# Editing a nanobody against tRNA pseudouridine synthase B

The nanobody covers a surface of Bacteroidota tRNA pseudouridine synthase B where loops meet a strand and a helix. Hydrophobic side chains lie there among charged residues and exposed backbone.

Target sequence: MQESVIEYFRAGRILAIDKPLKWTSFDVVNKCRWMLCKTLGIKKLKVGHAGTLDPLASGVVVLCIGKSTKDIEKIQLQKKVYRATIKFGETTPSFDLESEVDNTYPWEHISRKSIEDVLPRFIGSIKQIPPIFSACKIEGKRAYELARKGKEVELEPKQIEIYDISVLGFNPPYLSLEISCGKGTYIRSLARDLGTALDSGAHLTELARLSVGEYTLDNAIKIEEFSNYIENTIKNIQQ

Starting nanobody: EVQLVESGGGLVQAGGSLRLSCVASGIISRYNIMAWYRQPPGNERDWVATILGSITNYADSVKGRFTVSRDNAKNTLYLQMNSLEPEDTATYYCWDYFRNIWGQGTLVTVSS

Computed backbone of the complex, before any changes:
Amino acid sequence: MQESVIEYFRAGRILAIDKPLKWTSFDVVNKCRWMLCKTLGIKKLKVGHAGTLDPLASGVVVLCIGKSTKDIEKIQLQKKVYRATIKFGETTPSFDLESEVDNTYPWEHISRKSIEDVLPRFIGSIKQIPPIFSACKIEGKRAYELARKGKEVELEPKQIEIYDISVLGFNPPYLSLEISCGKGTYIRSLARDLGTALDSGAHLTELARLSVGEYTLDNAIKIEEFSNYIENTIKNIQQ
Amino acid sequence: EVQLVESGGGLVQAGGSLRLSCVASGIISRYNIMAWYRQPPGNERDWVATILGSITNYADSVKGRFTVSRDNAKNTLYLQMNSLEPEDTATYYCWDYFRNIWGQGTLVTVSS
Repeated sequence: MQESVIEYFRAGRILAIDKPLKWTSFDVVNKCRWMLCKTLGIKKLKVGHAGTLDPLASGVVVLCIGKSTKDIEKIQLQKKVYRATIKFGETTPSFDLESEVDNTYPWEHISRKSIEDVLPRFIGSIKQIPPIFSACKIEGKRAYELARKGKEVELEPKQIEIYDISVLGFNPPYLSLEISCGKGTYIRSLARDLGTALDSGAHLTELARLSVGEYTLDNAIKIEEFSNYIENTIKNIQQ
Repeated sequence: EVQLVESGGGLVQAGGSLRLSCVASGIISRYNIMAWYRQPPGNERDWVATILGSITNYADSVKGRFTVSRDNAKNTLYLQMNSLEPEDTATYYCWDYFRNIWGQGTLVTVSS
């Protein structure tokens, strides 16, 4: 492999990857690093991501390659846009579908108007308590150990920025939202808190990260197409 | 509509104890999240403790010395402060998470 091709990646690249459902952000990094190293014929390459995305979320993971791993913190500060579906009338411990329903609540009183009346409370500079629990279906013993460690529950409210929330649709008991927010925002916590604000309970059923700053789904590379990206990049460098 | 009023502050010698109260003018649900913050003179408000039902969480600087509790029948949140140090001098505020409302504060001064 030409040294110029290897140096192109080592000098630094920033790519939007379209993370599939049920992958971790770490799985994305590992897969892309392996494919790069194999194709380039090298043993080592720095690869990291600039913001975790939950396994049950899809969408943009920003991949930093080579010297661009120094930019991870700067990218983590950029505005994110999410599309979310929230189900009213029940909760799960994780406030998504990683765990089973633990409680049910009345929800038939919830209307488009009642949702729109409470949404402004969540816009702006607000304090948000992170999700209390996270269920992980890796291995039974490991999931059990994480649950036991979760007894030291993080309840310190964190300052976050939510720039806007738009209602995409309400098909009761399901609410679809587009959310524009800053670093450290948990959409699972928003679902929890919105359920509470409407005298009910709620959890996520769907979450997609549509963008991180300039990096959008439209510009994102699917995992199954990453090999072609590498090959086309090599061709362009070699002319 | 709901108002929070803190009380129990005052001057205390280092090593002493105080119990702060925060009385709500309305019903505090057992699922509500309540917190104590403090603002040292000339500084920003710092998180002290949070309570959600029976679950409590504390800033490292107060762990083992402070205890947050609540009496839902009296709509009252408490902060028991033991082994007070001069660094604990601040105005103490209670905060209702879901309503995003604050009390007016109660001053605690710890003399050396």

All structures and binding changes are computed predictions, with no measurement to confirm them. Numbering runs sequentially along each chain and follows no antibody scheme.

In the starting model, the binder's CDR2 lies along target V153 and L155, while its CDR3 extends from target K127 and P157 to D193 and T196. CDR1 and the framework also touch the target. Each trial edits the current lead, the best design so far, and is compared with it.

## Trial 1: N to S at position 57

Changing N to S at position 57 in CDR2 strengthens predicted binding, and the variant becomes the current lead. N57 packs against target L155 and hydrogen bonds to the backbone of V153 and L155. Serine keeps the packing, and binder L52 gains contact with target I132. The hydrogen bonds are absent here, although later models show S57 making them. A smaller polar residue may fit more easily against this loop.

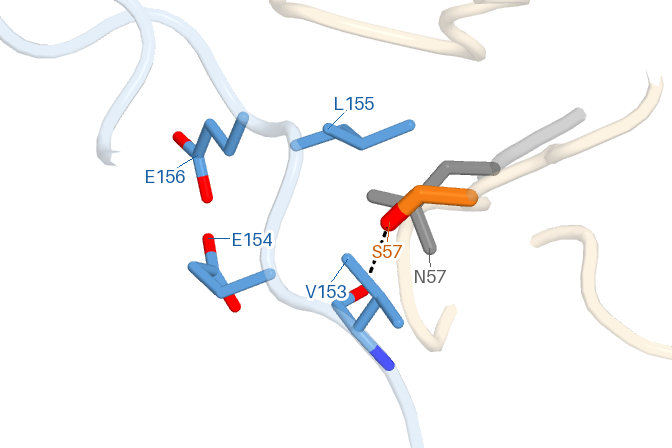
N to S at position 57 near target V153, E154, L155 and E156, with the old side chain gray, the new one orange and target residues blue. The close-ups each come from a single predicted structure, whose polar contacts are dashed; only those that persist from model to model count as bonds in the text.

## Trial 2: Y to H at position 97

With Y to H at position 97 in CDR3, predicted binding is much weaker, and the edit is dropped. Y97 packs against target Q128, I129 and D193 and hydrogen bonds to R192, D193 and the I129 backbone. The variant cannot be placed reliably, so its contacts are unknown. Histidine is aromatic and polar but probably too short to span the same partners.

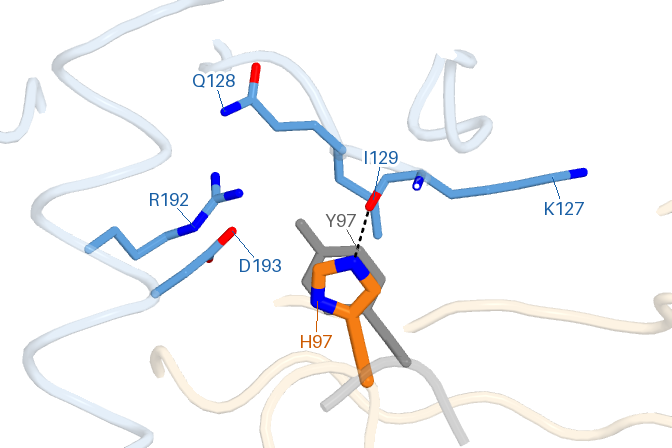
Y to H at position 97 near target K127, Q128, I129, R192 and D193.

## Trial 3: F to I at position 98

The edit F to I at position 98 in CDR3 gives stronger predicted binding and is carried forward. Like phenylalanine, isoleucine rests against target D193 and T196, and it also reaches A197. Its compact, branched shape may suit this helix better than a flat ring, even though binder L52 loses contact with target I132.

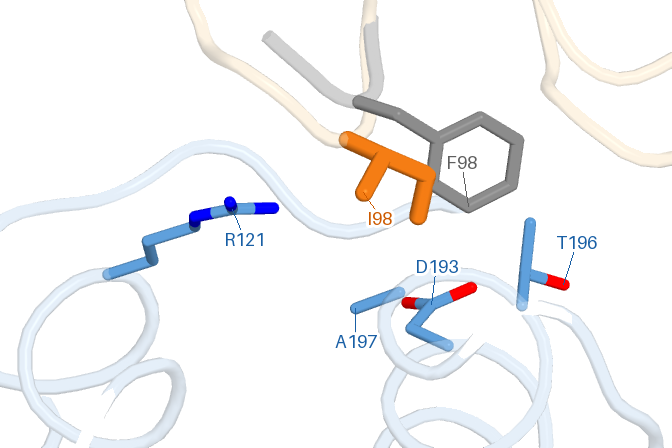
F to I at position 98 near target R121, D193, T196 and A197.

## Trial 4: Y to R at position 31 and Y to E at position 97

Combining Y to R at position 31 with Y to E at position 97 greatly weakens predicted binding, so neither is kept. In the current lead, Y31 of CDR1 touches target Y105, while Y97 bridges target I129, R192 and D193. No dependable pose emerges for the variant. Glutamate removes the ring and could repel target D193, but this trial cannot separate the two edits.

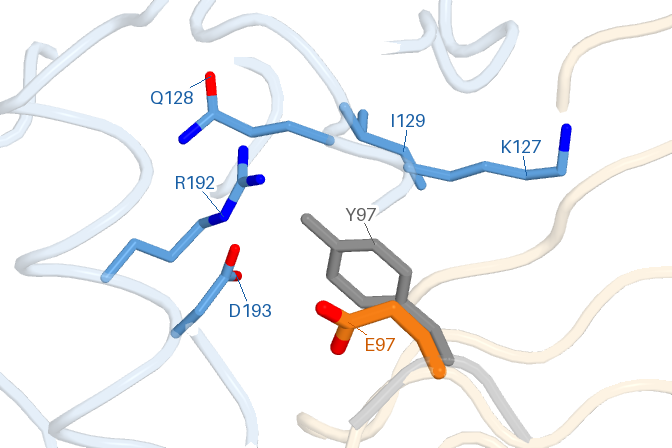
Y to E at position 97 near target I129, R192 and D193, with the variant laid onto the earlier design's pose.

## Trial 5: S to F at position 57

After S to F at position 57, predicted binding is far weaker, and serine stays. In the current lead, S57 touches target L155 and hydrogen bonds to the backbone of V153 and L155. A phenyl ring cannot make those bonds and may crowd the loop, though the variant's placement is too uncertain to show this.

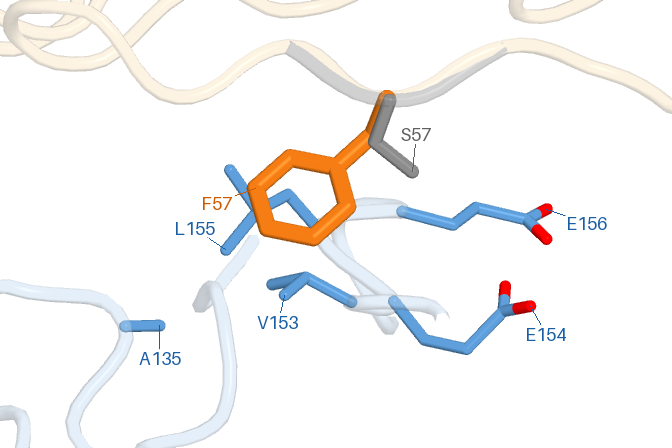
S to F at position 57 near target A135, V153 and L155, with the variant overlaid on the earlier design's pose.

## Trial 6: S to D at position 54 and I to F at position 55

Together, S to D at position 54 and I to F at position 55 make predicted binding stronger, and both CDR2 edits join the current lead. Position 54 has no lasting target contact before or after. I55 touches target L155, whereas F55 packs against I132, A147 and V153. The ring's reach across this hydrophobic patch is a plausible explanation, but neither edit is tested alone.

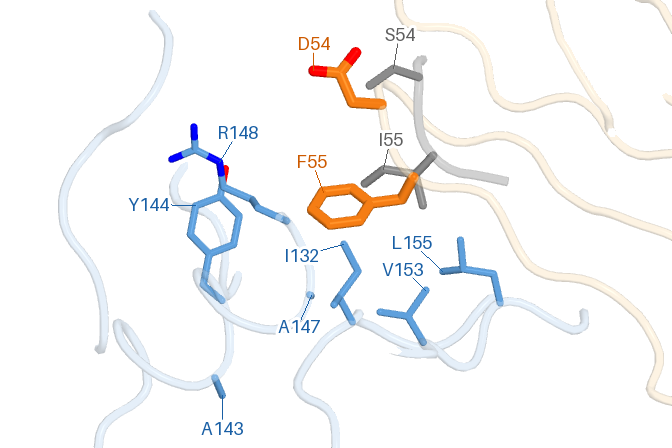
S to D at position 54 and I to F at position 55, shown with target I132, A147, V153 and L155.

## Trial 7: S to L at position 57

Changing S to L at position 57 leaves predicted binding much weaker, and the current lead stands. Leucine lacks the hydroxyl with which serine can bond to the backbone of target V153 and L155, and the model finds no reliable arrangement for the complex. As with phenylalanine, nonpolar bulk seems poorly suited to this spot.

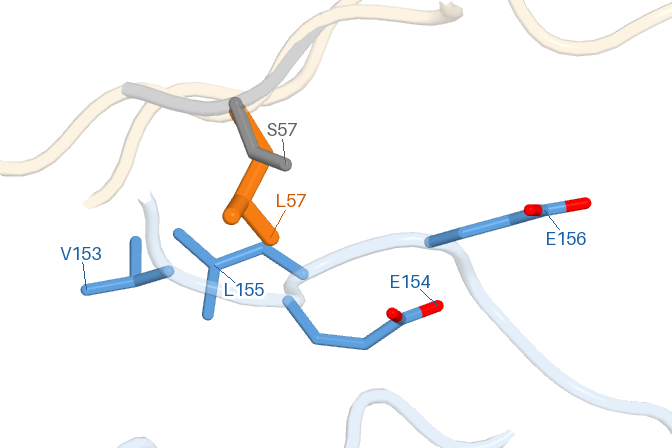
S to L at position 57 near target V153, E154, L155 and E156, with the variant superposed on the earlier design's pose.

## Trial 8: F to I at position 55 and I to F at position 98

Reverting F to I at position 55 and I to F at position 98 weakens predicted binding, so both reversions are discarded. I55 touches target I132 and L155 but misses A147 and V153. F98 keeps target D193 and T196 but loses A197. These losses agree with trials 3 and 6, although the share of each edit is unresolved.

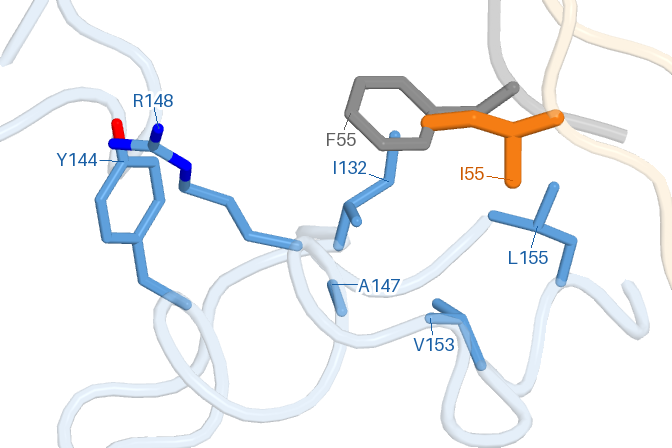
F to I at position 55 near target I132, A147, V153 and L155.

## Trial 9: Y to D at position 31

With Y to D at position 31, predicted binding is about the same, and the edit is not adopted. Aspartate replaces packing against target Y105 with a hydrogen bond to it, and binder L52 regains contact with target I132. Either kind of interaction with Y105 appears acceptable.

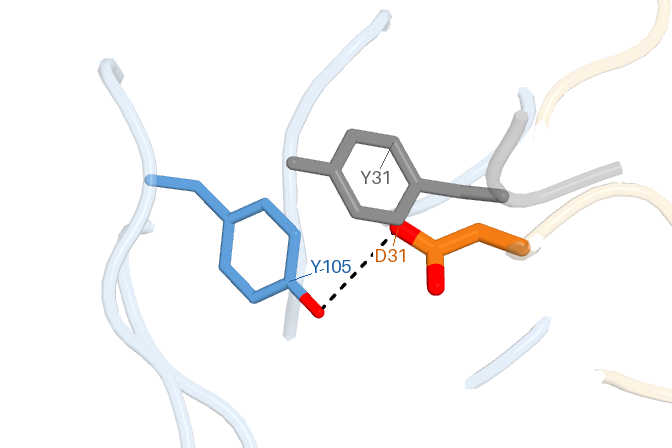
Y to D at position 31 beside target Y105.

## Trial 10: Y to F at position 97

The edit Y to F at position 97 yields weaker predicted binding and is set aside. Without the hydroxyl, the hydrogen bonds to target I129, R192 and D193 disappear, and the ring lies against K127, I129 and P157. Binder W47 loses target E156 and P157, while binder Y31 moves from target Y105 to T91, F95 and D102. The hydroxyl may therefore help orient the whole nanobody.

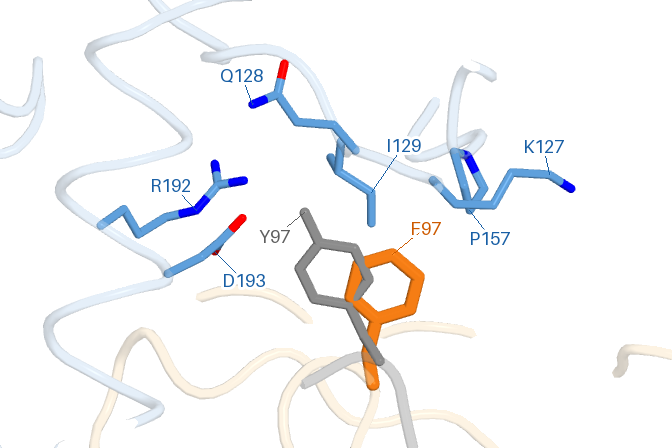
Y to F at position 97 near target K127, I129, P157, R192 and D193.

## Trial 11: N to D at position 100

Changing N to D at position 100 in CDR3 leaves predicted binding essentially unchanged, and asparagine is retained. Neither residue contacts the target consistently, which probably explains why the added charge matters little.

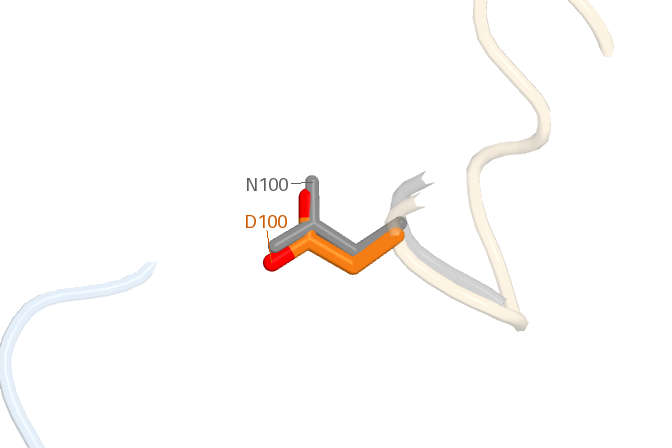
N to D at position 100, with no target residue close enough to draw.

## Trial 12: Y to K at position 31 and F to W at position 55

Pairing Y to K at position 31 with F to W at position 55 gives similar predicted binding, so the current lead remains. K31 keeps contact with target Y105 and adds T196. W55 retains target I132, A147 and V153 and adds F133. The extra contacts bring no evident benefit, though opposing effects of the two edits cannot be excluded.

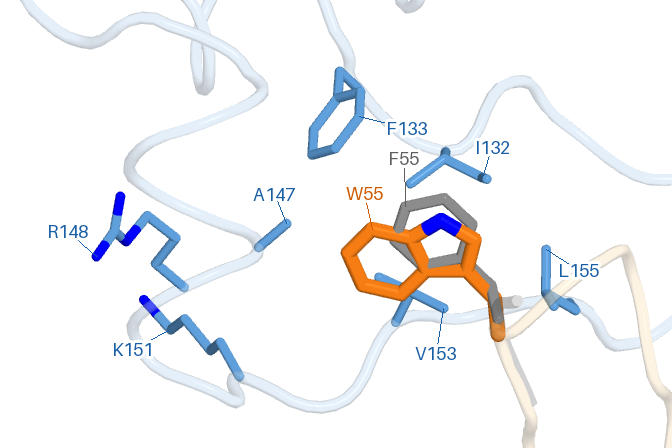
F to W at position 55 near target I132, F133, A147 and V153.

## Trial 13: Y to V at position 97

After Y to V at position 97, predicted binding is far weaker, and tyrosine stays. Valine maintains no target contact, presumably because it is short and its side chain cannot hydrogen bond. Binder T50 loses its bond to the target L155 backbone, binder W47 leaves target P157, and binder Y31 shifts as in trial 10.

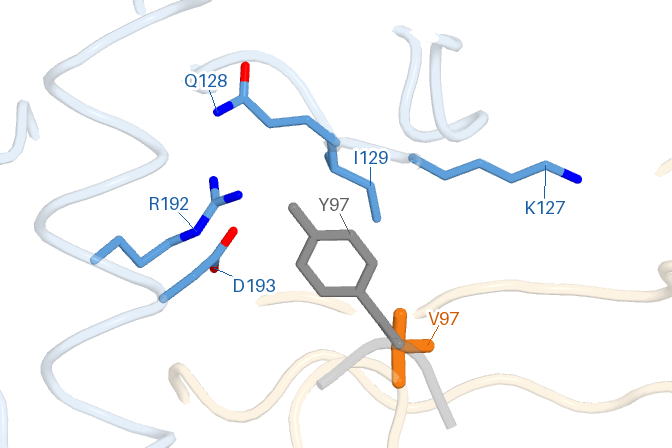
Y to V at position 97 near target Q128, I129, R192 and D193.

## Trial 14: W to M at position 95

Changing W to M at position 95 in CDR3 sharply weakens predicted binding, and the edit is rejected. W95 lies against target K127 and P157, whereas methionine finds no stable partner. Binder W47 also loses target E156 and P157, and binder Y31 again leaves target Y105 for T91, F95 and D102. The broad indole likely offers lysine and proline a surface that a flexible chain cannot.

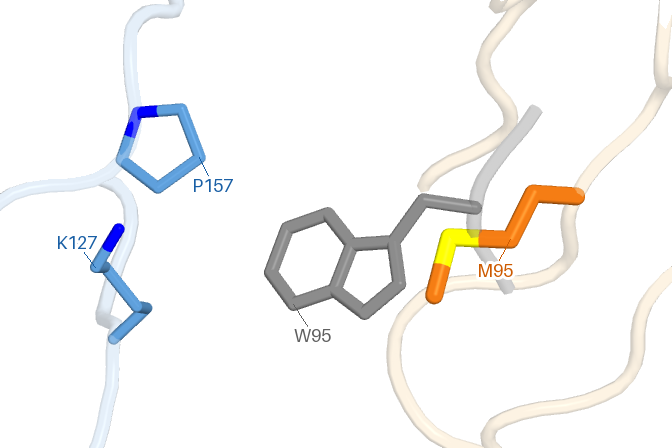
W to M at position 95 beside target K127 and P157.

## Trial 15: Y to S at position 97

With Y to S at position 97, predicted binding is much weaker, and the edit is not kept. Serine only grazes target I129 and loses tyrosine's hydrogen bonds. New contacts from binder Y37, L52 and W95 to target K127, I132 and I129, respectively, do not compensate. The hydroxyl seems useful only when a long side chain carries it to its partners.

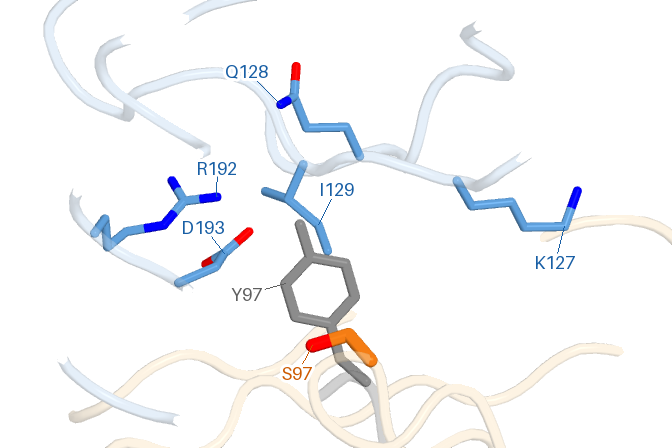
Y to S at position 97 near target K127, Q128, I129, R192 and D193.

## The final design

The best design is that of trial 6, and its predicted binding is much stronger than that of the starting nanobody. It carries S to D at position 54, I to F at position 55, N to S at position 57 and F to I at position 98.

Final sequence: EVQLVESGGGLVQAGGSLRLSCVASGIISRYNIMAWYRQPPGNERDWVATILGDFTSYADSVKGRFTVSRDNAKNTLYLQMNSLEPEDTATYYCWDYIRNIWGQGTLVTVSS

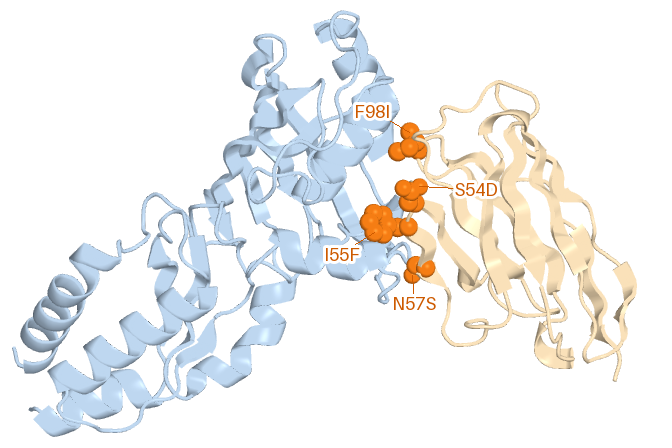
The final complex, with the target pale blue, the binder pale orange and side chains that differ from the start as orange spheres.

## What this target wants from a binder

The predictions favor an interface built on binder Y97 and W95. Tyrosine combines packing against target I129 with hydrogen bonds to its backbone and to R192 and D193, while tryptophan covers target K127 and P157. Around them, the favored residues are a small polar serine at 57 against the backbone of target V153 and L155, and a branched isoleucine at 98 against target T196 and A197. An aromatic residue at 55 appears to suit target I132, A147 and V153, although that evidence comes from paired edits.

The confidently modelled final interface also includes binder I33, W47, T50 and L52, and a salt bridge from binder K63 to target E152, none of them tested by an edit. Binder positions 31 and 100 tolerate aspartate without predicted gain. The predictions argue against bulky nonpolar residues at 57, methionine in place of the ring at 95, and any loss of tyrosine's reach or hydroxyl at 97.